Student: Which surface does this minibinder cover?

Tutor: A patch of strands and loops, with a helix at its edge, on a PilZ domain-containing protein from Gammaproteobacteria. All structures and outcomes here come from comparing predictions, not from measurement.

Student: The target sequence is: MTTRQPIQRKVARRHLIYYLRVFDQDSGDLLGNLVDISEHGIMLVSDRELPEDKIFHLRMLLPETVDGSRDVEFSAKSRWCGNDTNPDFFDTGFELIEPSQEFLAALDRLLEGYMFNH

The 64-residue starting binder is: MEAIFEMIAEMSPTELKIILDRAAYDIKKGEKNDDIEMEIIYFILEKLGMSIEEFKKYIEEIKQ

Predicted complex (target, then binder):
Amino acid sequence: MTTRQPIQRKVARRHLIYYLRVFDQDSGDLLGNLVDISEHGIMLVSDRELPEDKIFHLRMLLPETVDGSRDVEFSAKSRWCGNDTNPDFFDTGFELIEPSQEFLAALDRLLEGYMFNH
Amino acid sequence: MEAIFEMIAEMSPTELKIILDRAAYDIKKGEKNDDIEMEIIYFILEKLGMSIEEFKKYIEEIKQ
């Protein structure tokens, strides 16, 4: 019996414990931690409110190196920011802006390897 | 999977609490976690100095 088995891709996205850190490329500061991701958008949680309807240039650290890089860069527009169920935190939803093929490929590998998405 | 544990090892207590809170909320709603997800949760608990029993109490105390 092997000591470890890969995560089954049929396990729903909601079982993904998102540990990916997302940084503002311009400031270098941590913007938030990923809680949901798809081809169309992302959702972050943070300990501070983020402005709505703003374009961010983002960098997300990956759990493993993909094609020699441990991060991906992309642009996204914040669409809403509201309180999390925990009042100490805020959730922000983003729409991806023209995601590159490099980003989409990294997303596919991430979802296949860790995120147990379909 | 070792890479994700290395990432978690670099996180601040605030970041770890955010992740743990989301996991606790999902568990309170009845979501099942696979073995890898539970392993990650246990690692976070260890870093925060929280026992499994304390985590269970935390889940029960989450406001909805």

What happens on changing binder methionine 11 to tyrosine?

Tutor: This loop methionine rests against the target's Tyr19 and Arg21. The variant comes out far ahead in the prediction and becomes the running best. Tyrosine keeps the Arg21 contact and hydrogen-bonds to Tyr19's backbone, while the binder shifts and its Glu10 gains a backbone hydrogen bond with Arg21. These bonds probably anchor the loop.

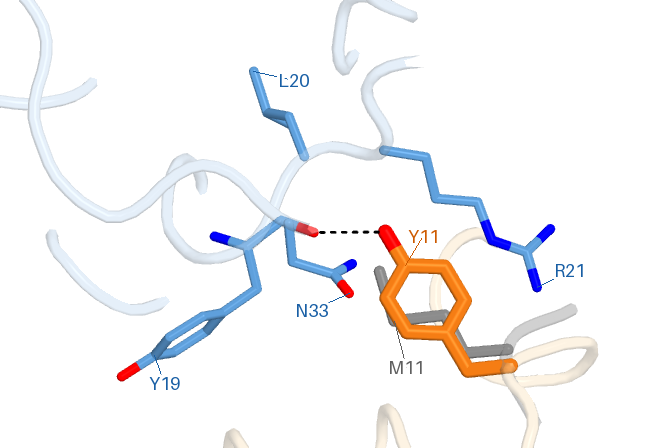
Methionine 11 to tyrosine near Tyr19 and Arg21, with the old side chain gray, the new orange and target residues blue. In every panel, a dashed line is a polar contact in that particular model; only those that persist from model to model count as bonds in the text.

Student: Building on that, glutamate 2 to aspartate?

Tutor: This first-helix glutamate has no lasting target contact, and the variant comes out level, so it is not kept. Aspartate finds no partner either.

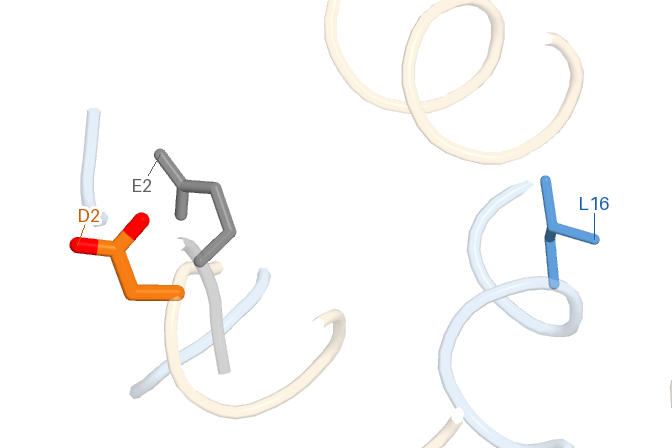
Glutamate 2 to aspartate, with target Leu16.

Student: Arginine 22 to valine, with glutamate 31 to glutamine?

Tutor: The second-helix arginine touches target Tyr19 and Val35 and forms salt bridges with Asp84 and Asp91; the loop glutamate pairs with target Arg14. The prediction puts this far behind. Valine loses those contacts and glutamine only grazes target Arg13, so the missing charge pairs are the likely cost.

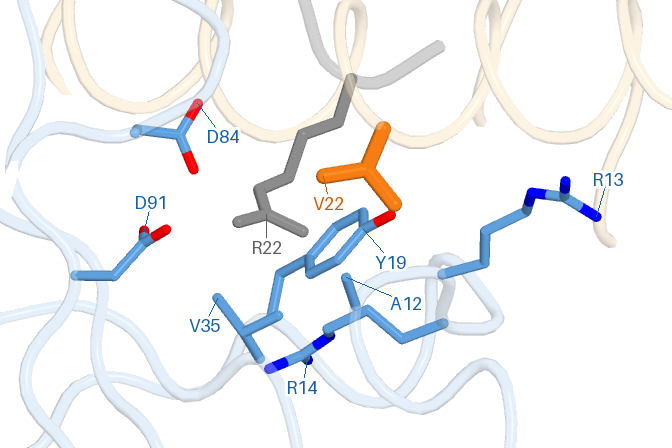
Arginine 22 to valine, with target Asp84 and Asp91.

Student: Tyrosine 11 to aspartate, plus aspartate 21 to threonine?

Tutor: The tyrosine holds target Tyr19's backbone; the aspartate hydrogen-bonds to target Asn86, beside Phe89 and the like-charged Asp84. This comes out far behind, with no reliable placement of the binder. Losing the tyrosine may contribute, but neither mutation is isolated.

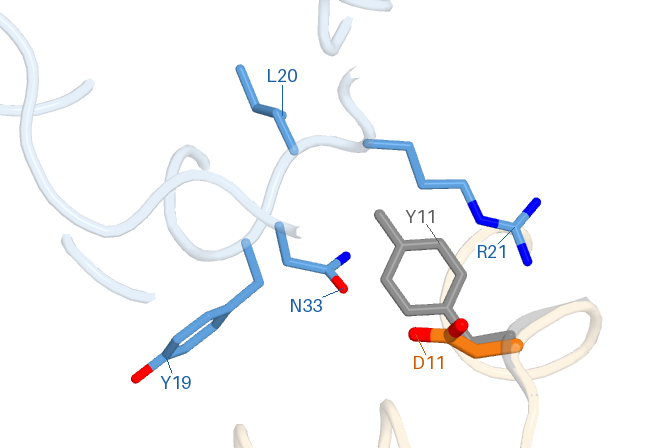
Tyrosine 11 to aspartate, overlaid on the earlier pose, near target Tyr19 and Arg21.

Student: Glutamate 15 to leucine and arginine 22 to tyrosine?

Tutor: This second-helix glutamate pairs with target Arg21, hydrogen-bonds to Asn33 and touches Leu30; the arginine bridges two target aspartates. The variant falls far behind in the prediction. Its position is uncertain, plausibly because neutral replacements cannot form either set of salt bridges.

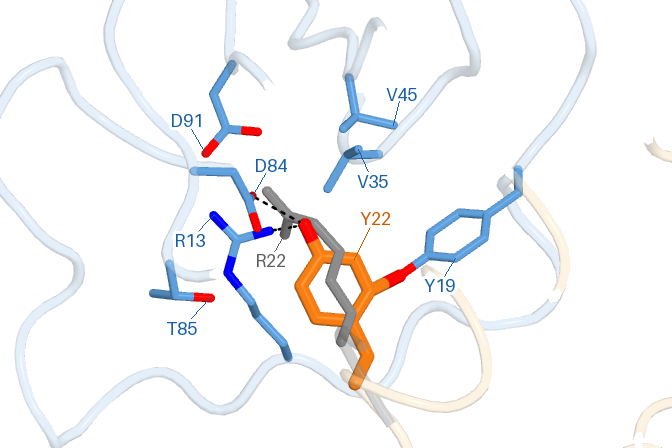
Arginine 22 to tyrosine, with target Tyr19, Asp84 and Asp91.

Student: What about glutamate 15 to tyrosine alone?

Tutor: Replacing that partner of target Arg21 and Asn33 comes out far behind. No dependable pose emerges, suggesting that a bulky neutral ring cannot substitute for the carboxylate.

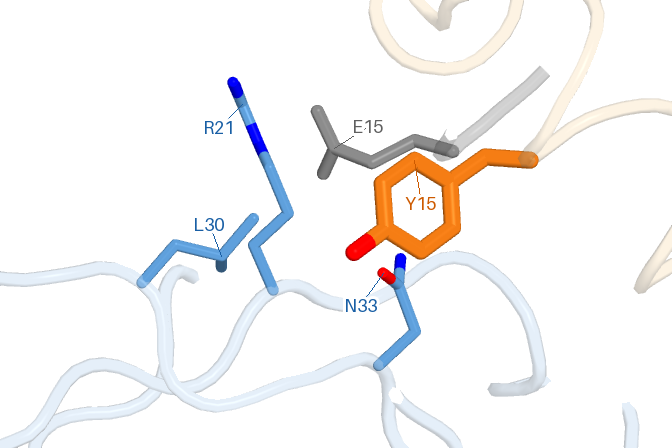
Glutamate 15 to tyrosine, with target Arg21, Leu30 and Asn33.

Student: Glutamate 37 to aspartate?

Tutor: In the running best, this third-helix glutamate pairs with target Arg14. The prediction is about even, so glutamate stays. The shorter aspartate only brushes target Ala12 and His15, implying that this salt bridge matters little.

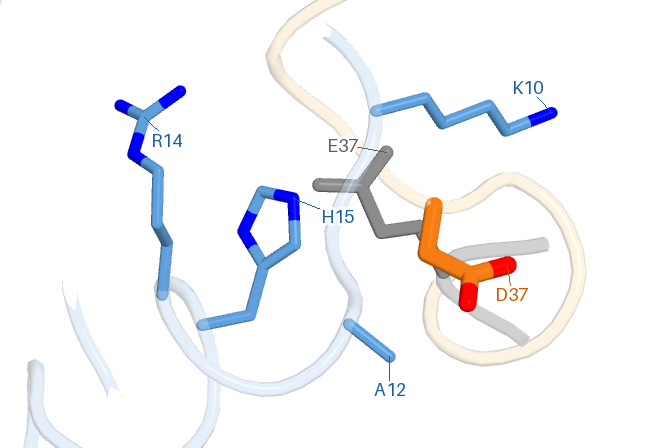
Glutamate 37 to aspartate, near target Ala12, Arg14 and His15.

Student: Tyrosine 11 to methionine, with glutamate 31 to aspartate?

Tutor: The old residues engage target Tyr19's backbone and Arg14, respectively. The pair comes out far behind. Methionine still touches Tyr19 and Arg21 but lacks the hydrogen bond, and aspartate loses the salt bridge. Given the first variant, removing tyrosine could explain much of this.

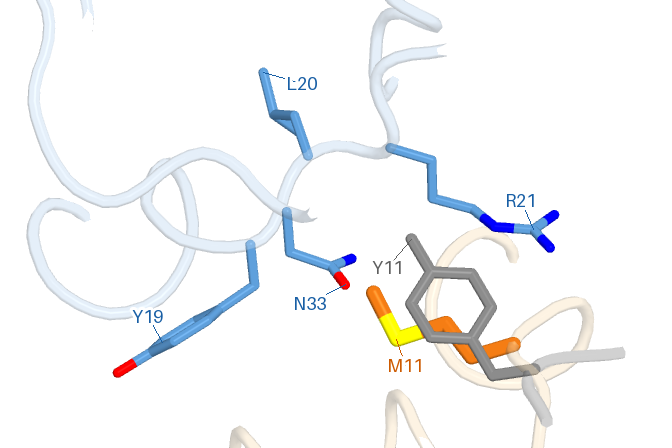
Tyrosine 11 to methionine, beside target Tyr19 and Arg21.

Student: Lysine 17 to phenylalanine and isoleucine 18 to alanine?

Tutor: On the second helix, the lysine skims target Phe89, while the isoleucine contacts Tyr19, Val45 and Phe89. This comes out ahead in the prediction, and both mutations enter the running best. Phenylalanine lies against Phe89, the only contact alanine retains. Aromatic packing may outweigh what the smaller residue gives up.

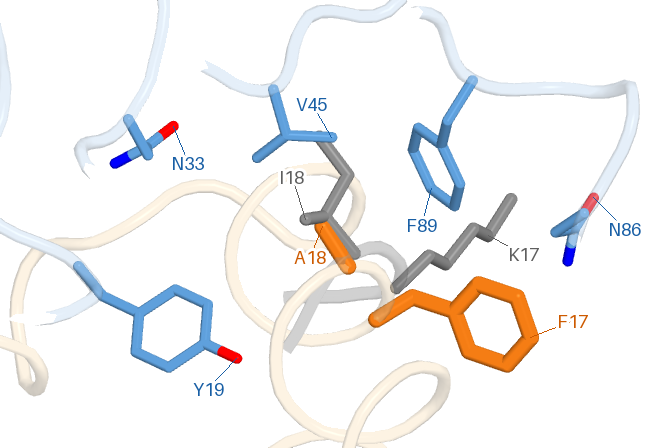
Lysine 17 to phenylalanine and isoleucine 18 to alanine, near target Val45 and Phe89.

Student: Tyrosine 11 to methionine, now with aspartate 21 to asparagine?

Tutor: The old side chains hydrogen-bond to target Tyr19's backbone and Asn86. The variant lands far behind. Methionine touches only target Arg21, and asparagine bonds to Asp84 instead. Any relief of charge repulsion apparently cannot offset the lost bonds.

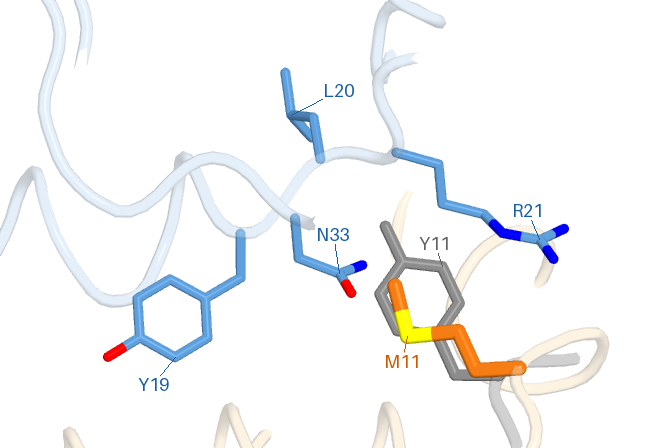
Tyrosine 11 to methionine, with target Tyr19, Leu20 and Arg21.

Student: Glutamate 15 to aspartate and alanine 18 to valine?

Tutor: The glutamate reaches target Arg21, Leu30 and Asn33; the alanine meets Phe89. In the prediction, this comes out far behind. Valine adds contacts with target Asn33 and Val45, but aspartate keeps only the Arg21 salt bridge as the binder shifts. Reach probably matters alongside charge.

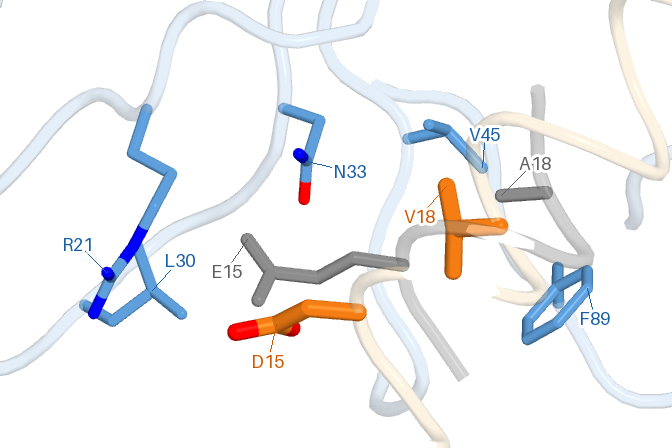
Glutamate 15 to aspartate and alanine 18 to valine, near target Arg21, Asn33 and Val45.

Student: Tyrosine 25 to glutamine, with glutamate 31 to aspartate?

Tutor: The second-helix tyrosine leans on target Thr85, and the glutamate pairs with Arg14. This comes out level, leaving the running best unchanged. Glutamine hydrogen-bonds to target Asp84 and Thr85, while aspartate loses the bridge. Either that bridge is minor or the new bonds compensate.

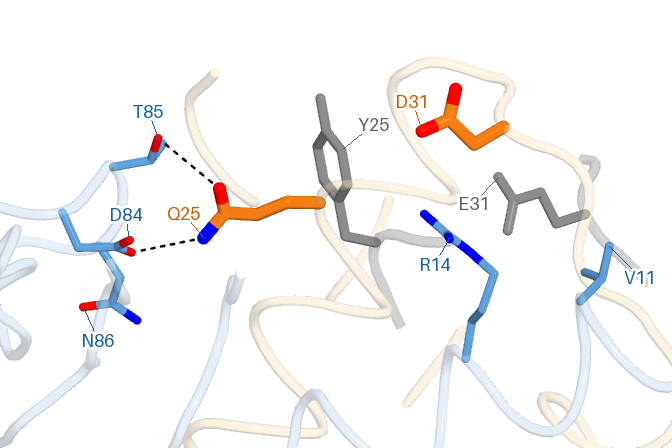
Tyrosine 25 to glutamine and glutamate 31 to aspartate, with target Arg14, Asp84 and Thr85.

Student: Arginine 22 to isoleucine and aspartate 26 to threonine?

Tutor: The arginine bridges target Asp84 and Asp91, whereas the aspartate has no stable partner. The result is far behind in the prediction. Isoleucine touches target Tyr19 and threonine meets His15, but such packing seems a poor replacement for the salt bridges.

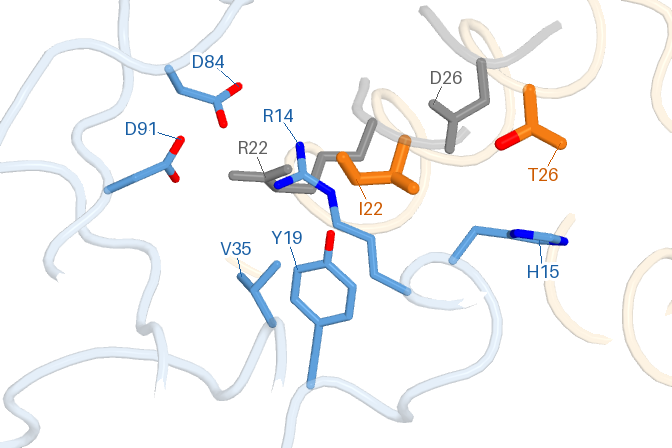
Arginine 22 to isoleucine and aspartate 26 to threonine, near target His15, Tyr19, Asp84 and Asp91.

Student: Alanine 3 to glutamate, plus glutamate 15 to aspartate?

Tutor: The first-helix alanine grazes target Pro63 and Glu64; the glutamate holds Arg21 and Asn33. This comes out far behind, without a trustworthy pose. Shortening position 15 is again suspect, though added negative charge near Glu64 could contribute.

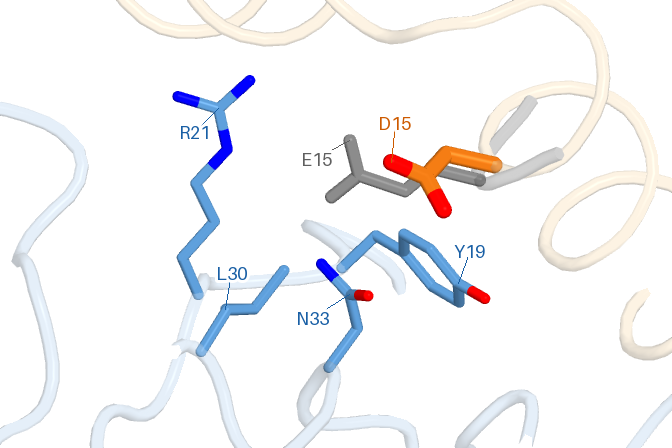
Glutamate 15 to aspartate, with target Arg21, Leu30 and Asn33.

Student: Aspartate 21 to leucine and arginine 22 to proline?

Tutor: These engage target Asn86 and the Asp84 and Asp91 pair, respectively. The prediction leaves the variant far behind. Leucine touches Asn86 without hydrogen bonding, and proline makes no lasting contact. Besides removing the salt bridges, proline may distort the helix.

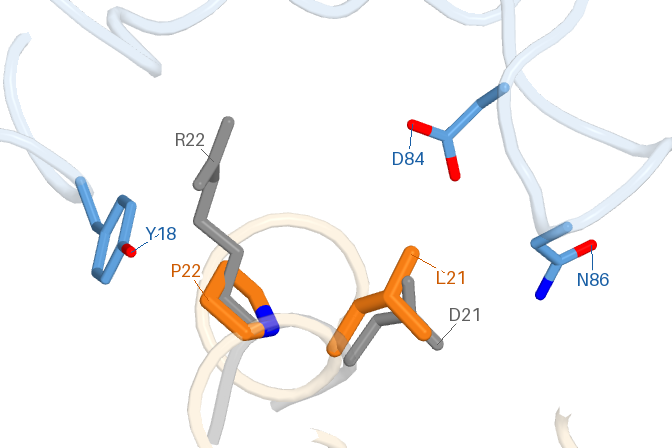
Aspartate 21 to leucine and arginine 22 to proline near target Asp84 and Asn86, with the old binder overlaid on the new pose.

Student: Alanine 18 to isoleucine, with isoleucine 36 to tyrosine?

Tutor: The alanine touches only target Phe89, and the third-helix isoleucine has no regular contact. This comes out ahead and becomes the running best. The restored isoleucine spans target Val45 and Phe89, while tyrosine just brushes Tyr18. Fuller hydrophobic packing is a plausible reason, although the two effects are not separated.

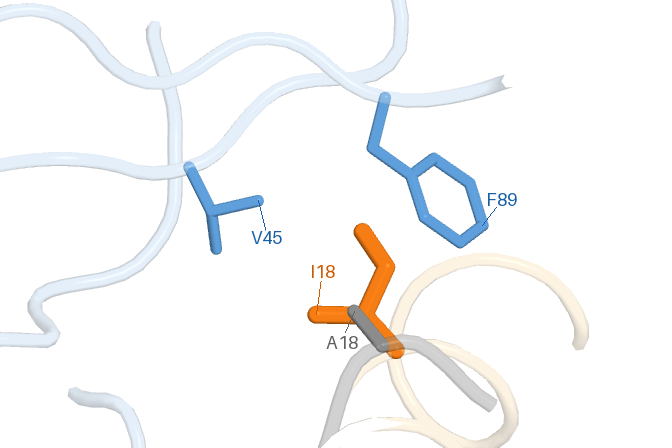
Alanine 18 to isoleucine, beside target Val45 and Phe89.

Student: Phenylalanine 17 to leucine and glutamate 37 to arginine?

Tutor: The ring rests on target Phe89, and the glutamate now only skims His15. Together they come out far behind in the prediction. Leucine scarcely reaches Phe89, and arginine meets target Leu16 in a shifted pose. Lost aromatic packing, or positive charge near target Arg14, could be responsible.

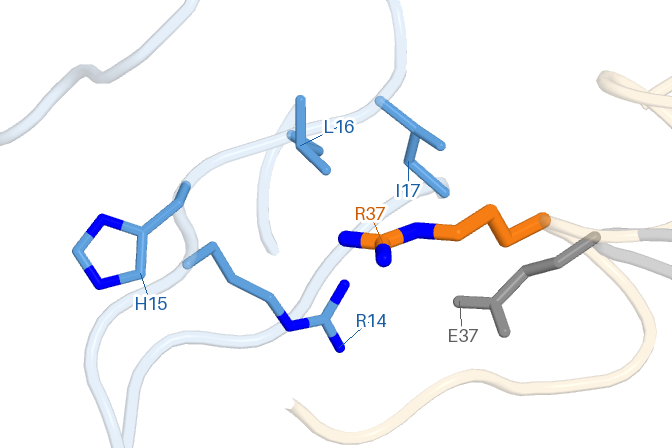
Glutamate 37 to arginine, near target Arg14, His15 and Leu16.

Student: Glutamate 15 to methionine?

Tutor: The glutamate still contacts target Arg21, Leu30 and Asn33. Its replacement comes out far behind, and the binder cannot be placed reliably. Methionine offers length without charge, so the site appears to need both.

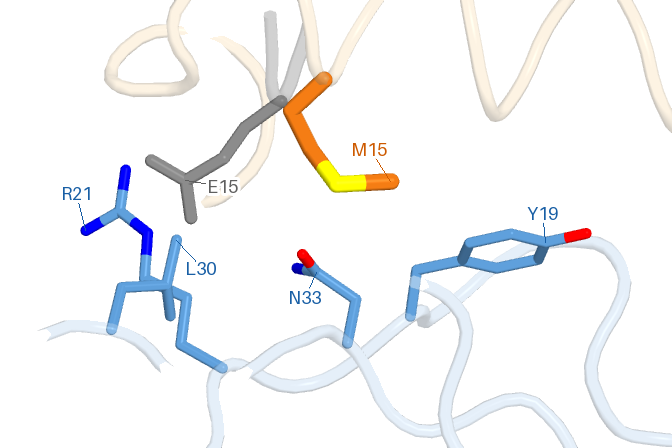
Glutamate 15 to methionine, with target Arg21, Leu30 and Asn33.

Student: Which design is best overall?

Tutor: The binder carrying Tyr11, Phe17 and Tyr36, with Ile18 restored, which comes out far ahead of the start and has a confidently predicted interface: MEAIFEMIAEYSPTELFIILDRAAYDIKKGEKNDDYEMEIIYFILEKLGMSIEEFKKYIEEIKQ

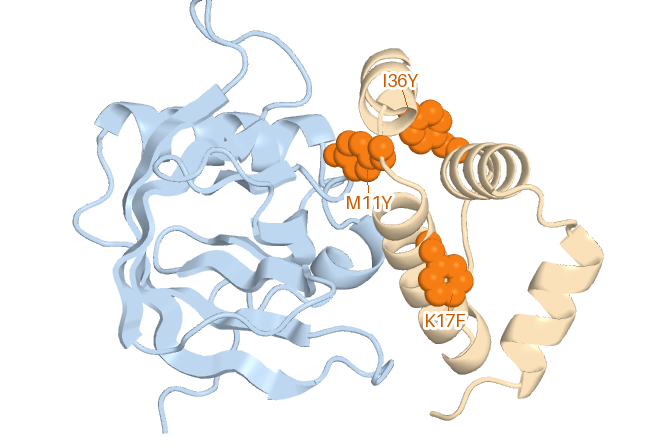
The final complex, with the target pale blue, the binder pale orange and side chains that differ from the start as orange spheres.

Student: What does this target want from a binder?

Tutor: The predictions favor tyrosine at binder position 11, bonding to target Tyr19's backbone, and glutamate at 15, reaching both Arg21 and Asn33. Single mutations support those choices. Paired mutations suggest arginine at 22 for target Asp84 and Asp91, an aromatic ring at 17 against Phe89, and isoleucine at 18 across Val45 and Phe89.

Binder positions 2 and 37 tolerate aspartate, and 25 and 31 show some latitude. The predictions argue against shortening or neutralizing the binder's Glu15, removing its Tyr11, or trading its Arg22 for an uncharged residue.